# Designing a nanobody against a Hyphomicrobiales response regulator

The target was a response regulator from Hyphomicrobiales, possibly a single domain of it.

Target sequence: MQASILIVEDEWLIAEDYASTLTQAGYYVVGPCPSVDAALAALDQESIDAAVLDIQLHDETSFPVAKRLQSLGIPFAFLSGQGREHLPSELATCSLLPKPVARAALLTVASQLSSDATLQKKRR

Starting nanobody, numbered sequentially along the chain: QVQLVESGGGLVQAGGSLRLSCAASGSISGYYRMGWYRQAPGKQRELVAAIGSDGKTNYADSVKGRFTISRDNAKNTVYLQMNSLKPGDTAVYYCNLKEIVRFRLVDYWGQGTQVTVSS

The two are predicted to dock like this:
Amino acid sequence: MQASILIVEDEWLIAEDYASTLTQAGYYVVGPCPSVDAALAALDQESIDAAVLDIQLHDETSFPVAKRLQSLGIPFAFLSGQGREHLPSELATCSLLPKPVARAALLTVASQLSSDATLQKKRR
Amino acid sequence: QVQLVESGGGLVQAGGSLRLSCAASGSISGYYRMGWYRQAPGKQRELVAAIGSDGKTNYADSVKGRFTISRDNAKNTVYLQMNSLKPGDTAVYYCNLKEIVRFRLVDYWGQGTQVTVSS
């Protein structure tokens, strides 16, 4: 399986841990991207099947990336140290993993997202 | 293009100290991390310590409390202070820099510096 997964995370060591975990499991990793601008550029320039987004980046949220992923029909999950109550209403039903994210939990959500991406390959 | 130059390895008695340095040169993005890996004969290369461009650090359990990674931002140089050295710390120590190039994680490696701890 060679699904392409975007990682959006601004803390390098955490981002590297996610990237290593997914790479070792056979995924193609795009990023990590530390900002909304970098993530949006990746969506414009790379083939991306699914995404994993930390909600809080340095001085912004990843919500604009999530909204773009929704518009593109690309499945994703949020990572958060906060609960669902901090999500905008239009994102309230999105998948959310509480931080700290265990490697097994990350792999489980990546598998689910990859399956969803396969079913939604007709993005046209 | 990033080049890494290590220094500071050598032979030391058990219980002693060494300080490794790694100077990075070339074009480096603002989102990266530097660190040290080590490889003993017949073993896999393992992470020893890392420090991100955000200043956050991580240590292998086997060196926690004995080794300290630090960074001089002005010189693009990281240091590994190794105290209370044990024979099991004997290895080639490699400097590593990871950054994102064209949305991909890219590794750069130094040539390695030998650390030998005698009992």

Every structure and outcome here was predicted by computer, and none was tested by experiment.

## The CDR3 loop

We begin with E99L+F103L in the binder's CDR3, which was predicted to be very harmful. E99 had only grazed the target's W12, whereas F103 had rested against the target's A41, A42, Q45 and E46 and made a backbone-to-backbone hydrogen bond with its G31. The candidate could not be placed reliably on the target. Losing the ring was a plausible cause, but the two substitutions could not be separated.

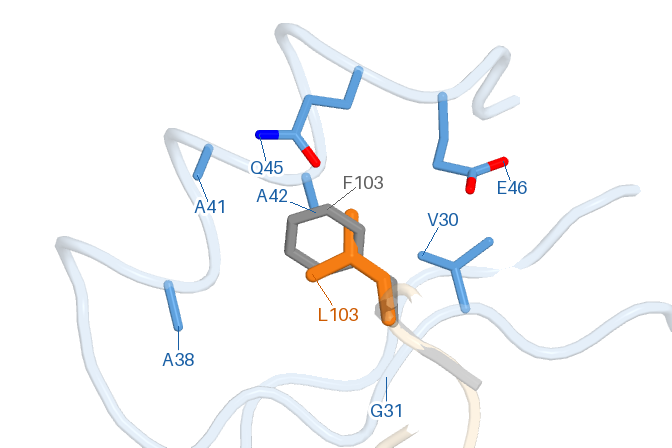
F103L beside the target's G31, A41, A42, Q45 and E46, with the old side chain gray, the new one orange and target residues blue. These views use one predicted model apiece and draw its polar contacts as dashes; a bond that most other predictions lack is treated as absent in the text.

Next came I100Y, and computed binding went down sharply. The isoleucine had leaned on the target's W12, and with tyrosine no convincing complex formed. The longer, polar-tipped ring may have fitted poorly there.

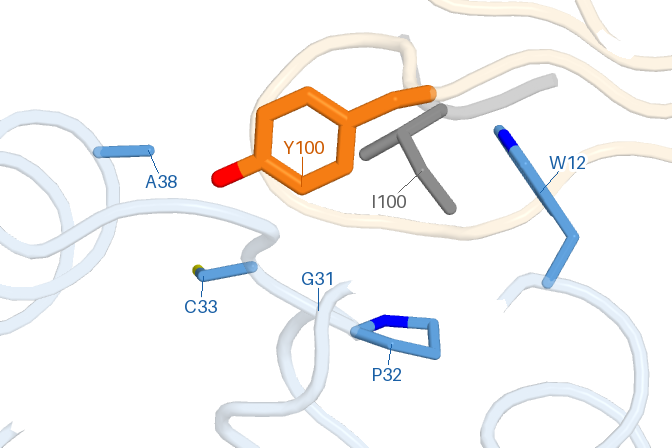
I100Y near the target's W12, P32 and C33.

## Position 32 and the middle of CDR3

Y32W, in CDR1, was predicted to strengthen binding. The tyrosine had hardly reached the target's W12, while the tryptophan hydrogen-bonded to it through the binder's backbone. The binder's K56 also settled against the target's E11. Since the new bond did not use the side chain, the benefit may have come from how the loop sat. This candidate became the best design so far.

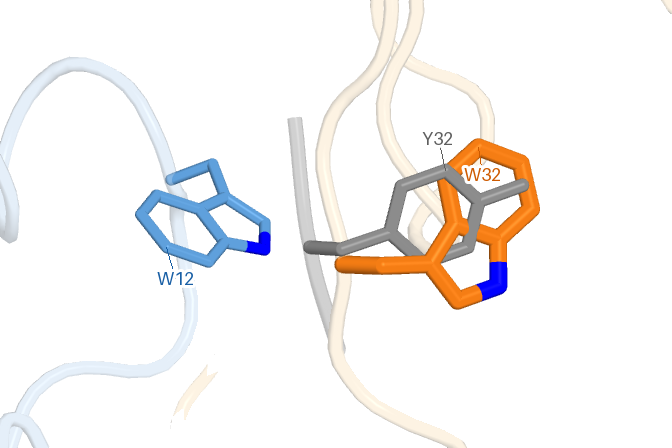
Y32W beside the target's W12.

Made on top of Y32W, F103Y was inferior by the score. Tyrosine kept the phenylalanine's contacts and added a hydrogen bond to the target's Q45, though the binder's K56 no longer lay against the target's E11. An extra hydrogen bond need not pay, because a polar group gives up water to enter an interface, and that may have been the cost here.

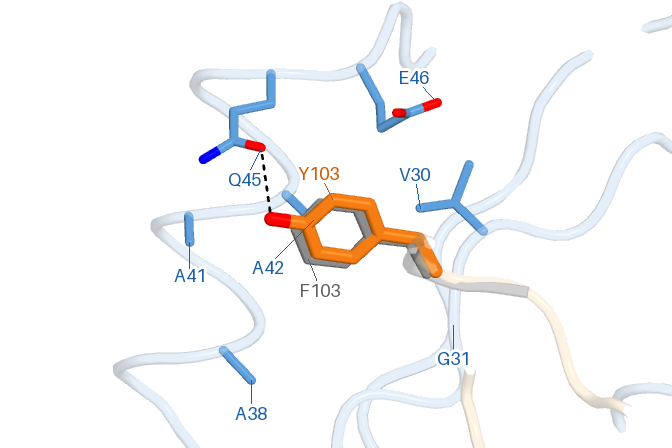
F103Y among the target's A41, A42, Q45 and E46.

With W32F, computed binding stayed about level. The backbone bond to the target's W12 disappeared, and the binder's N58 left the target's L13. Meanwhile, the binder's Y31 gained a hydrogen bond to the backbone of the target's E9 and contact with its D10 and P32. These changes may have cancelled out, and tryptophan was retained.

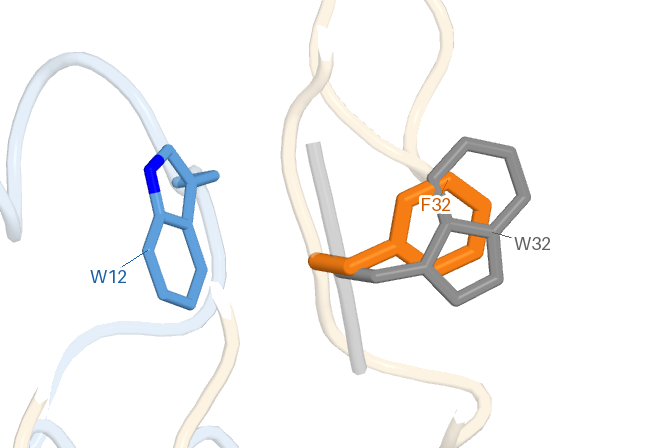
W32F beside the target's W12.

R104F was expected to reduce affinity greatly. The arginine had both lain against the target's Y28 and hydrogen-bonded to it. Phenylalanine touched the target's Y28, V30 and E46 but could make no such bond. Wider contact apparently did not make up for losing a positive, hydrogen-bonding group near an acidic residue.

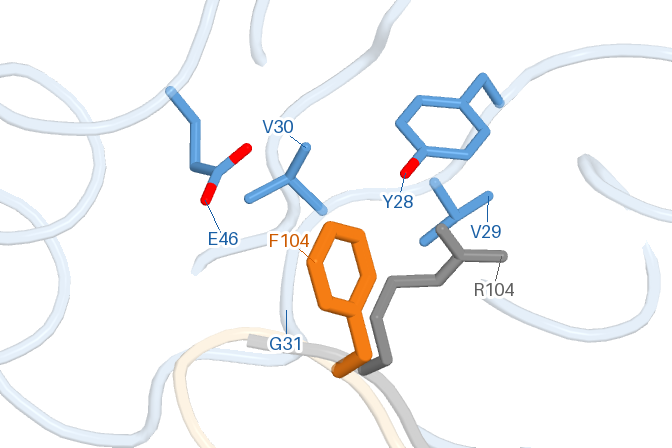
R104F near the target's Y28, V30 and E46.

For I100K, computed binding fell steeply. Lysine traded the isoleucine's contact with the target's W12 for a hydrogen bond to the backbone of its P32, and the nanobody shifted. The binder's W32 exchanged its backbone bond to W12 for packing, and its D54 gained a hydrogen bond to W12, but its Y31 came away from the target's W12 and P34. Taken with I100Y, this suggested that position 100 suited a compact, nonpolar side chain.

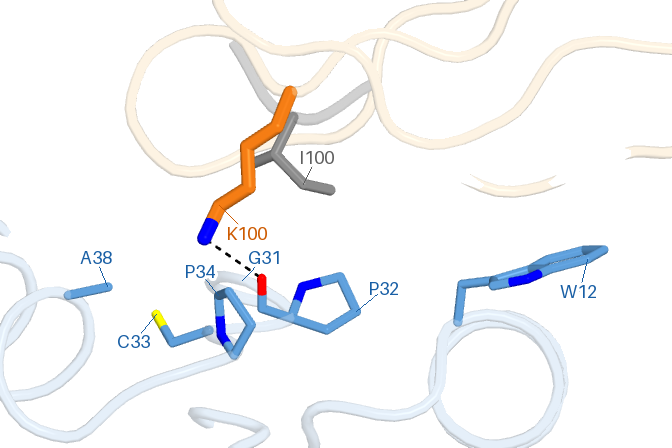
I100K near the target's W12, P32 and P34.

## Position 31 and CDR3 positions 103 to 105

The CDR1 pair Y31D+W32R was far inferior by the score. Aspartate replaced the tyrosine's packing against the target's W12 and P34 with a hydrogen bond to W12, and arginine found no lasting partner. The binder's L105 gained a backbone bond to the target's G31, but its K98 lost packing against the target's W12, and its K56 against E11. Swapping two rings for charges probably left W12 poorly covered, although neither substitution could be blamed alone.

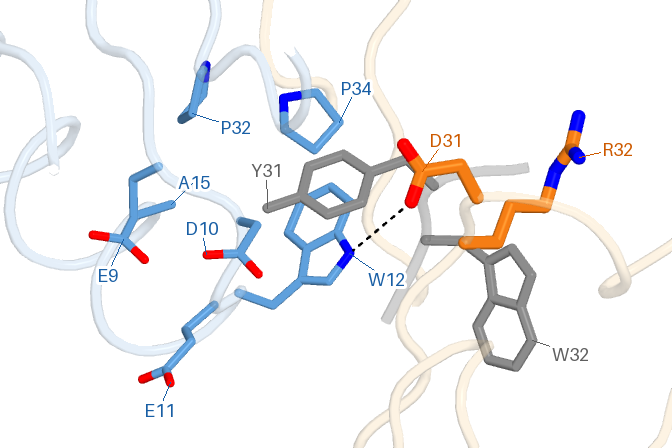
Y31D+W32R near the target's D10, E11, W12 and P34.

Y31H was predicted to be harmless, though no improvement. Histidine still lay against the target's W12 and P34 and added a hydrogen bond to W12. The binder's K98 lost its salt bridge to the target's E16, and its K56 lost packing against the target's E11. A smaller aromatic ring seemed an adequate stand-in, but it was not carried forward.

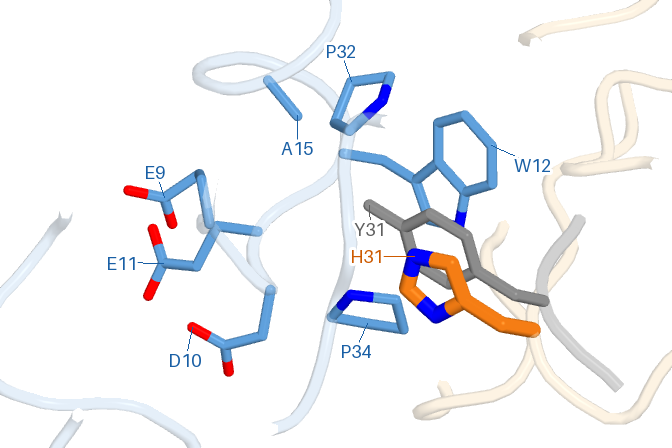
Y31H beside the target's W12 and P34.

Back in CDR3, R104Y+L105I was predicted to weaken binding severely. The arginine had engaged the target's Y28, and the leucine its W12 and E16, but this candidate had no dependable bound position. After R104F, losing the arginine was the likelier cause, though the pair could not establish that.

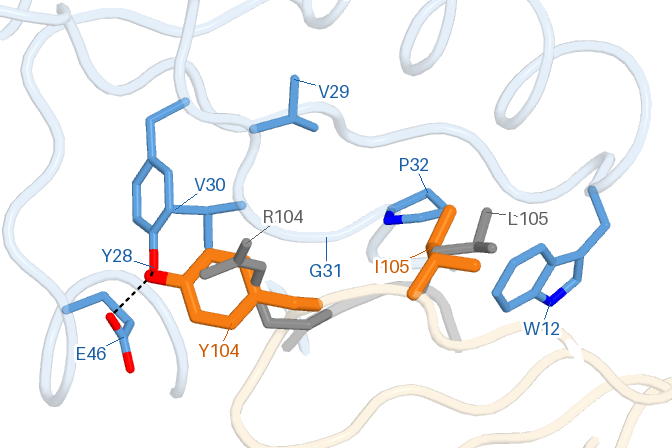
R104Y+L105I near the target's W12, Y28, P32 and E46.

F103M, too, was expected to reduce affinity substantially. The ring that had lain on the target's helix at A41, A42 and Q45 was gone, and no trustworthy complex emerged. Methionine is hydrophobic but flexible, so this site seemed to need a flat, rigid surface. Given F103Y, an unadorned ring appeared to suit it best.

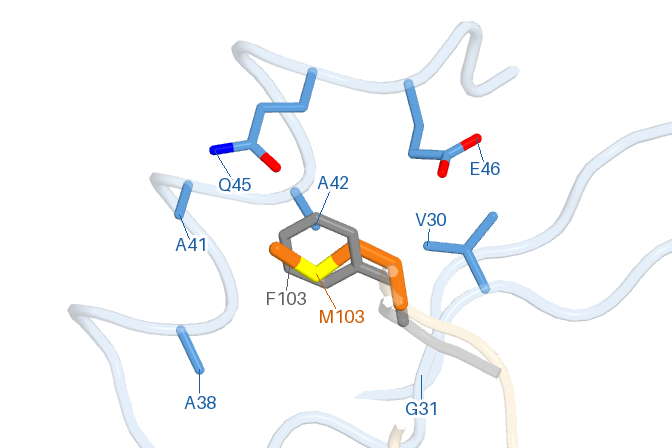
F103M among the target's A41, A42, Q45 and E46.

Computed binding also dropped a long way with Y31K. Without the tyrosine against the target's W12 and P34, the nanobody's placement became uncertain. A positive charge might look attractive near the target's acidic E9, D10 and E11, but it apparently could not replace a ring.

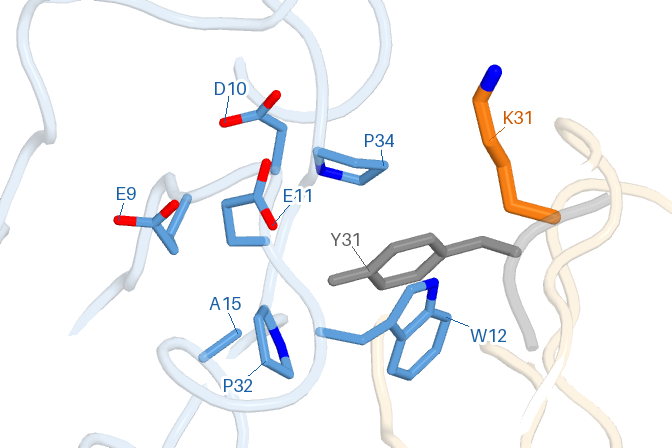
Y31K near the target's E9, D10, E11, W12 and P34.

L105A was predicted to be highly harmful. Leucine had reached the target's W12 and E16, and with alanine no reliable arrangement was found. A lone methyl group was probably too short to fill the space beside W12.

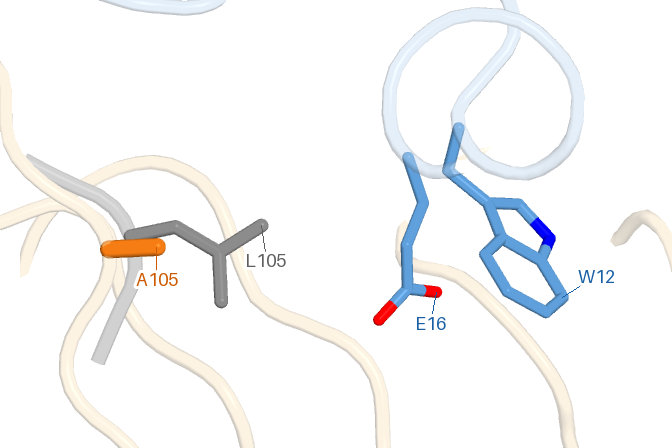
L105A near the target's W12 and E16.

Y31Q was predicted to weaken binding greatly. Glutamine still touched the target's W12 and P34, and the only contact lost was the binder's K98 against W12, so the contacts hardly explained so large a drop. The comparison with histidine suggested that a ring mattered, since aromatic faces stack well on tryptophan and proline.

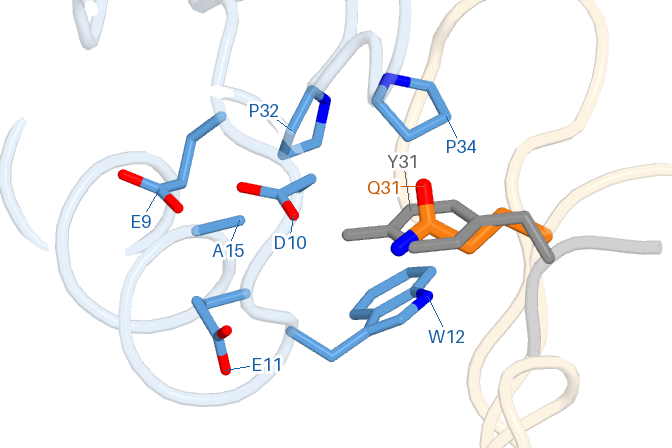
Y31Q beside the target's W12 and P34.

## Around the target's W12 and P32

Y31F+L105I was expected to enhance affinity. Phenylalanine kept the target's W12 and P34 and also reached its D10 and P32. Isoleucine stayed on the target's W12 and exchanged E16 for P32. The binder's I100 joined them at that proline, while its K56 lost packing against the target's E11. Gathering nonpolar side chains around the tryptophan and proline may have explained the gain, but neither substitution was tested alone. Both joined Y32W in the best design so far.

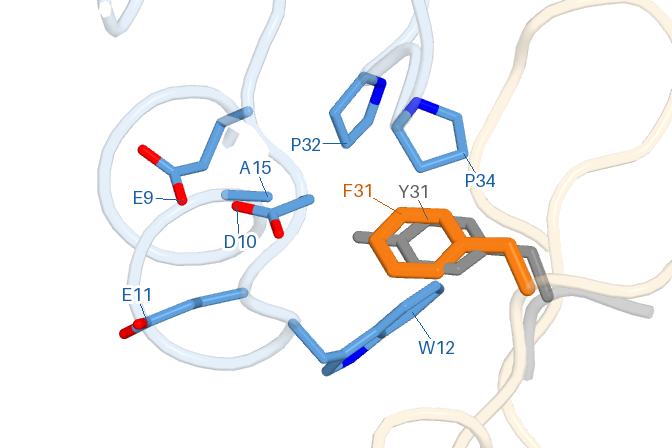
Y31F near the target's D10, W12, P32 and P34.

On that background, W32N sent computed binding up. The tryptophan had by then only brushed the target's W12, and asparagine did the same. The binder's F31 gained contact with the target's E11, but its I100 left the target's P32. Its D54 lost a hydrogen bond to the backbone of the target's W12 and came close to the like-charged E11. These contacts did not explain the improvement, which may have reflected the shape of CDR1. Asparagine was kept.

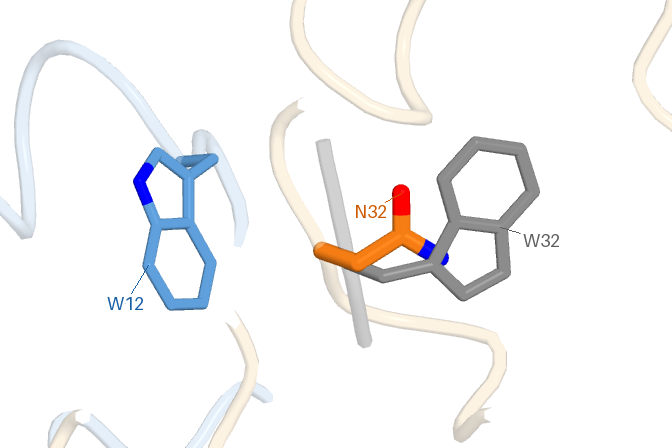
W32N beside the target's W12.

## What this target wants from a binder

The best design overall carried Y31F+Y32N+L105I. It was far superior to the starting nanobody by the score, and its interface was predicted with confidence.

Final sequence: QVQLVESGGGLVQAGGSLRLSCAASGSISGFNRMGWYRQAPGKQRELVAAIGSDGKTNYADSVKGRFTISRDNAKNTVYLQMNSLKPGDTAVYYCNLKEIVRFRIVDYWGQGTQVTVSS

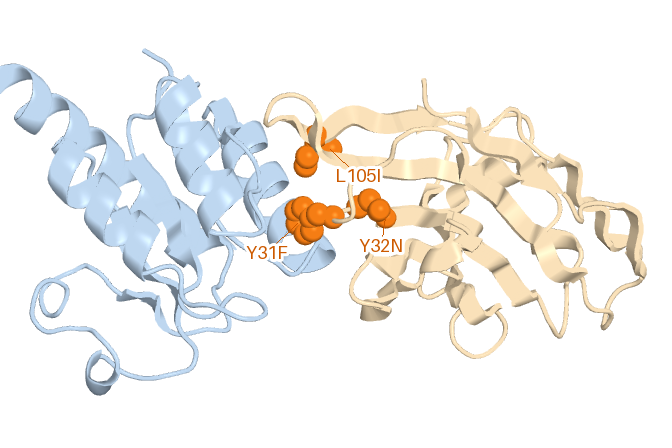
The final complex, with the target pale blue, the binder pale orange and side chains that differ from the start as orange spheres.

The predictions favored a binder that surrounded the target's W12 and neighboring prolines. That meant an aromatic ring at binder position 31, isoleucine at 100, and a branched hydrophobic residue larger than alanine at 105. Position 32 made little direct contact and accepted both rings and asparagine.

At a second patch, they favored phenylalanine at binder position 103, lying on the target's A41, A42 and Q45 with its backbone bonded to the target's G31. Beside it they favored arginine at 104, which in the final model engaged the target's Y28 and formed a salt bridge with its E46. The binder's R33 and K98 paired with the target's E16, and its K56 with E11, although those positions were never varied.

The predictions argued against non-aromatic residues at binder position 31, tyrosine or lysine at 100, tyrosine or methionine at 103, a ring at 104, and alanine at 105. On this target, a new hydrogen bond was generally a poor trade for well-fitted nonpolar packing.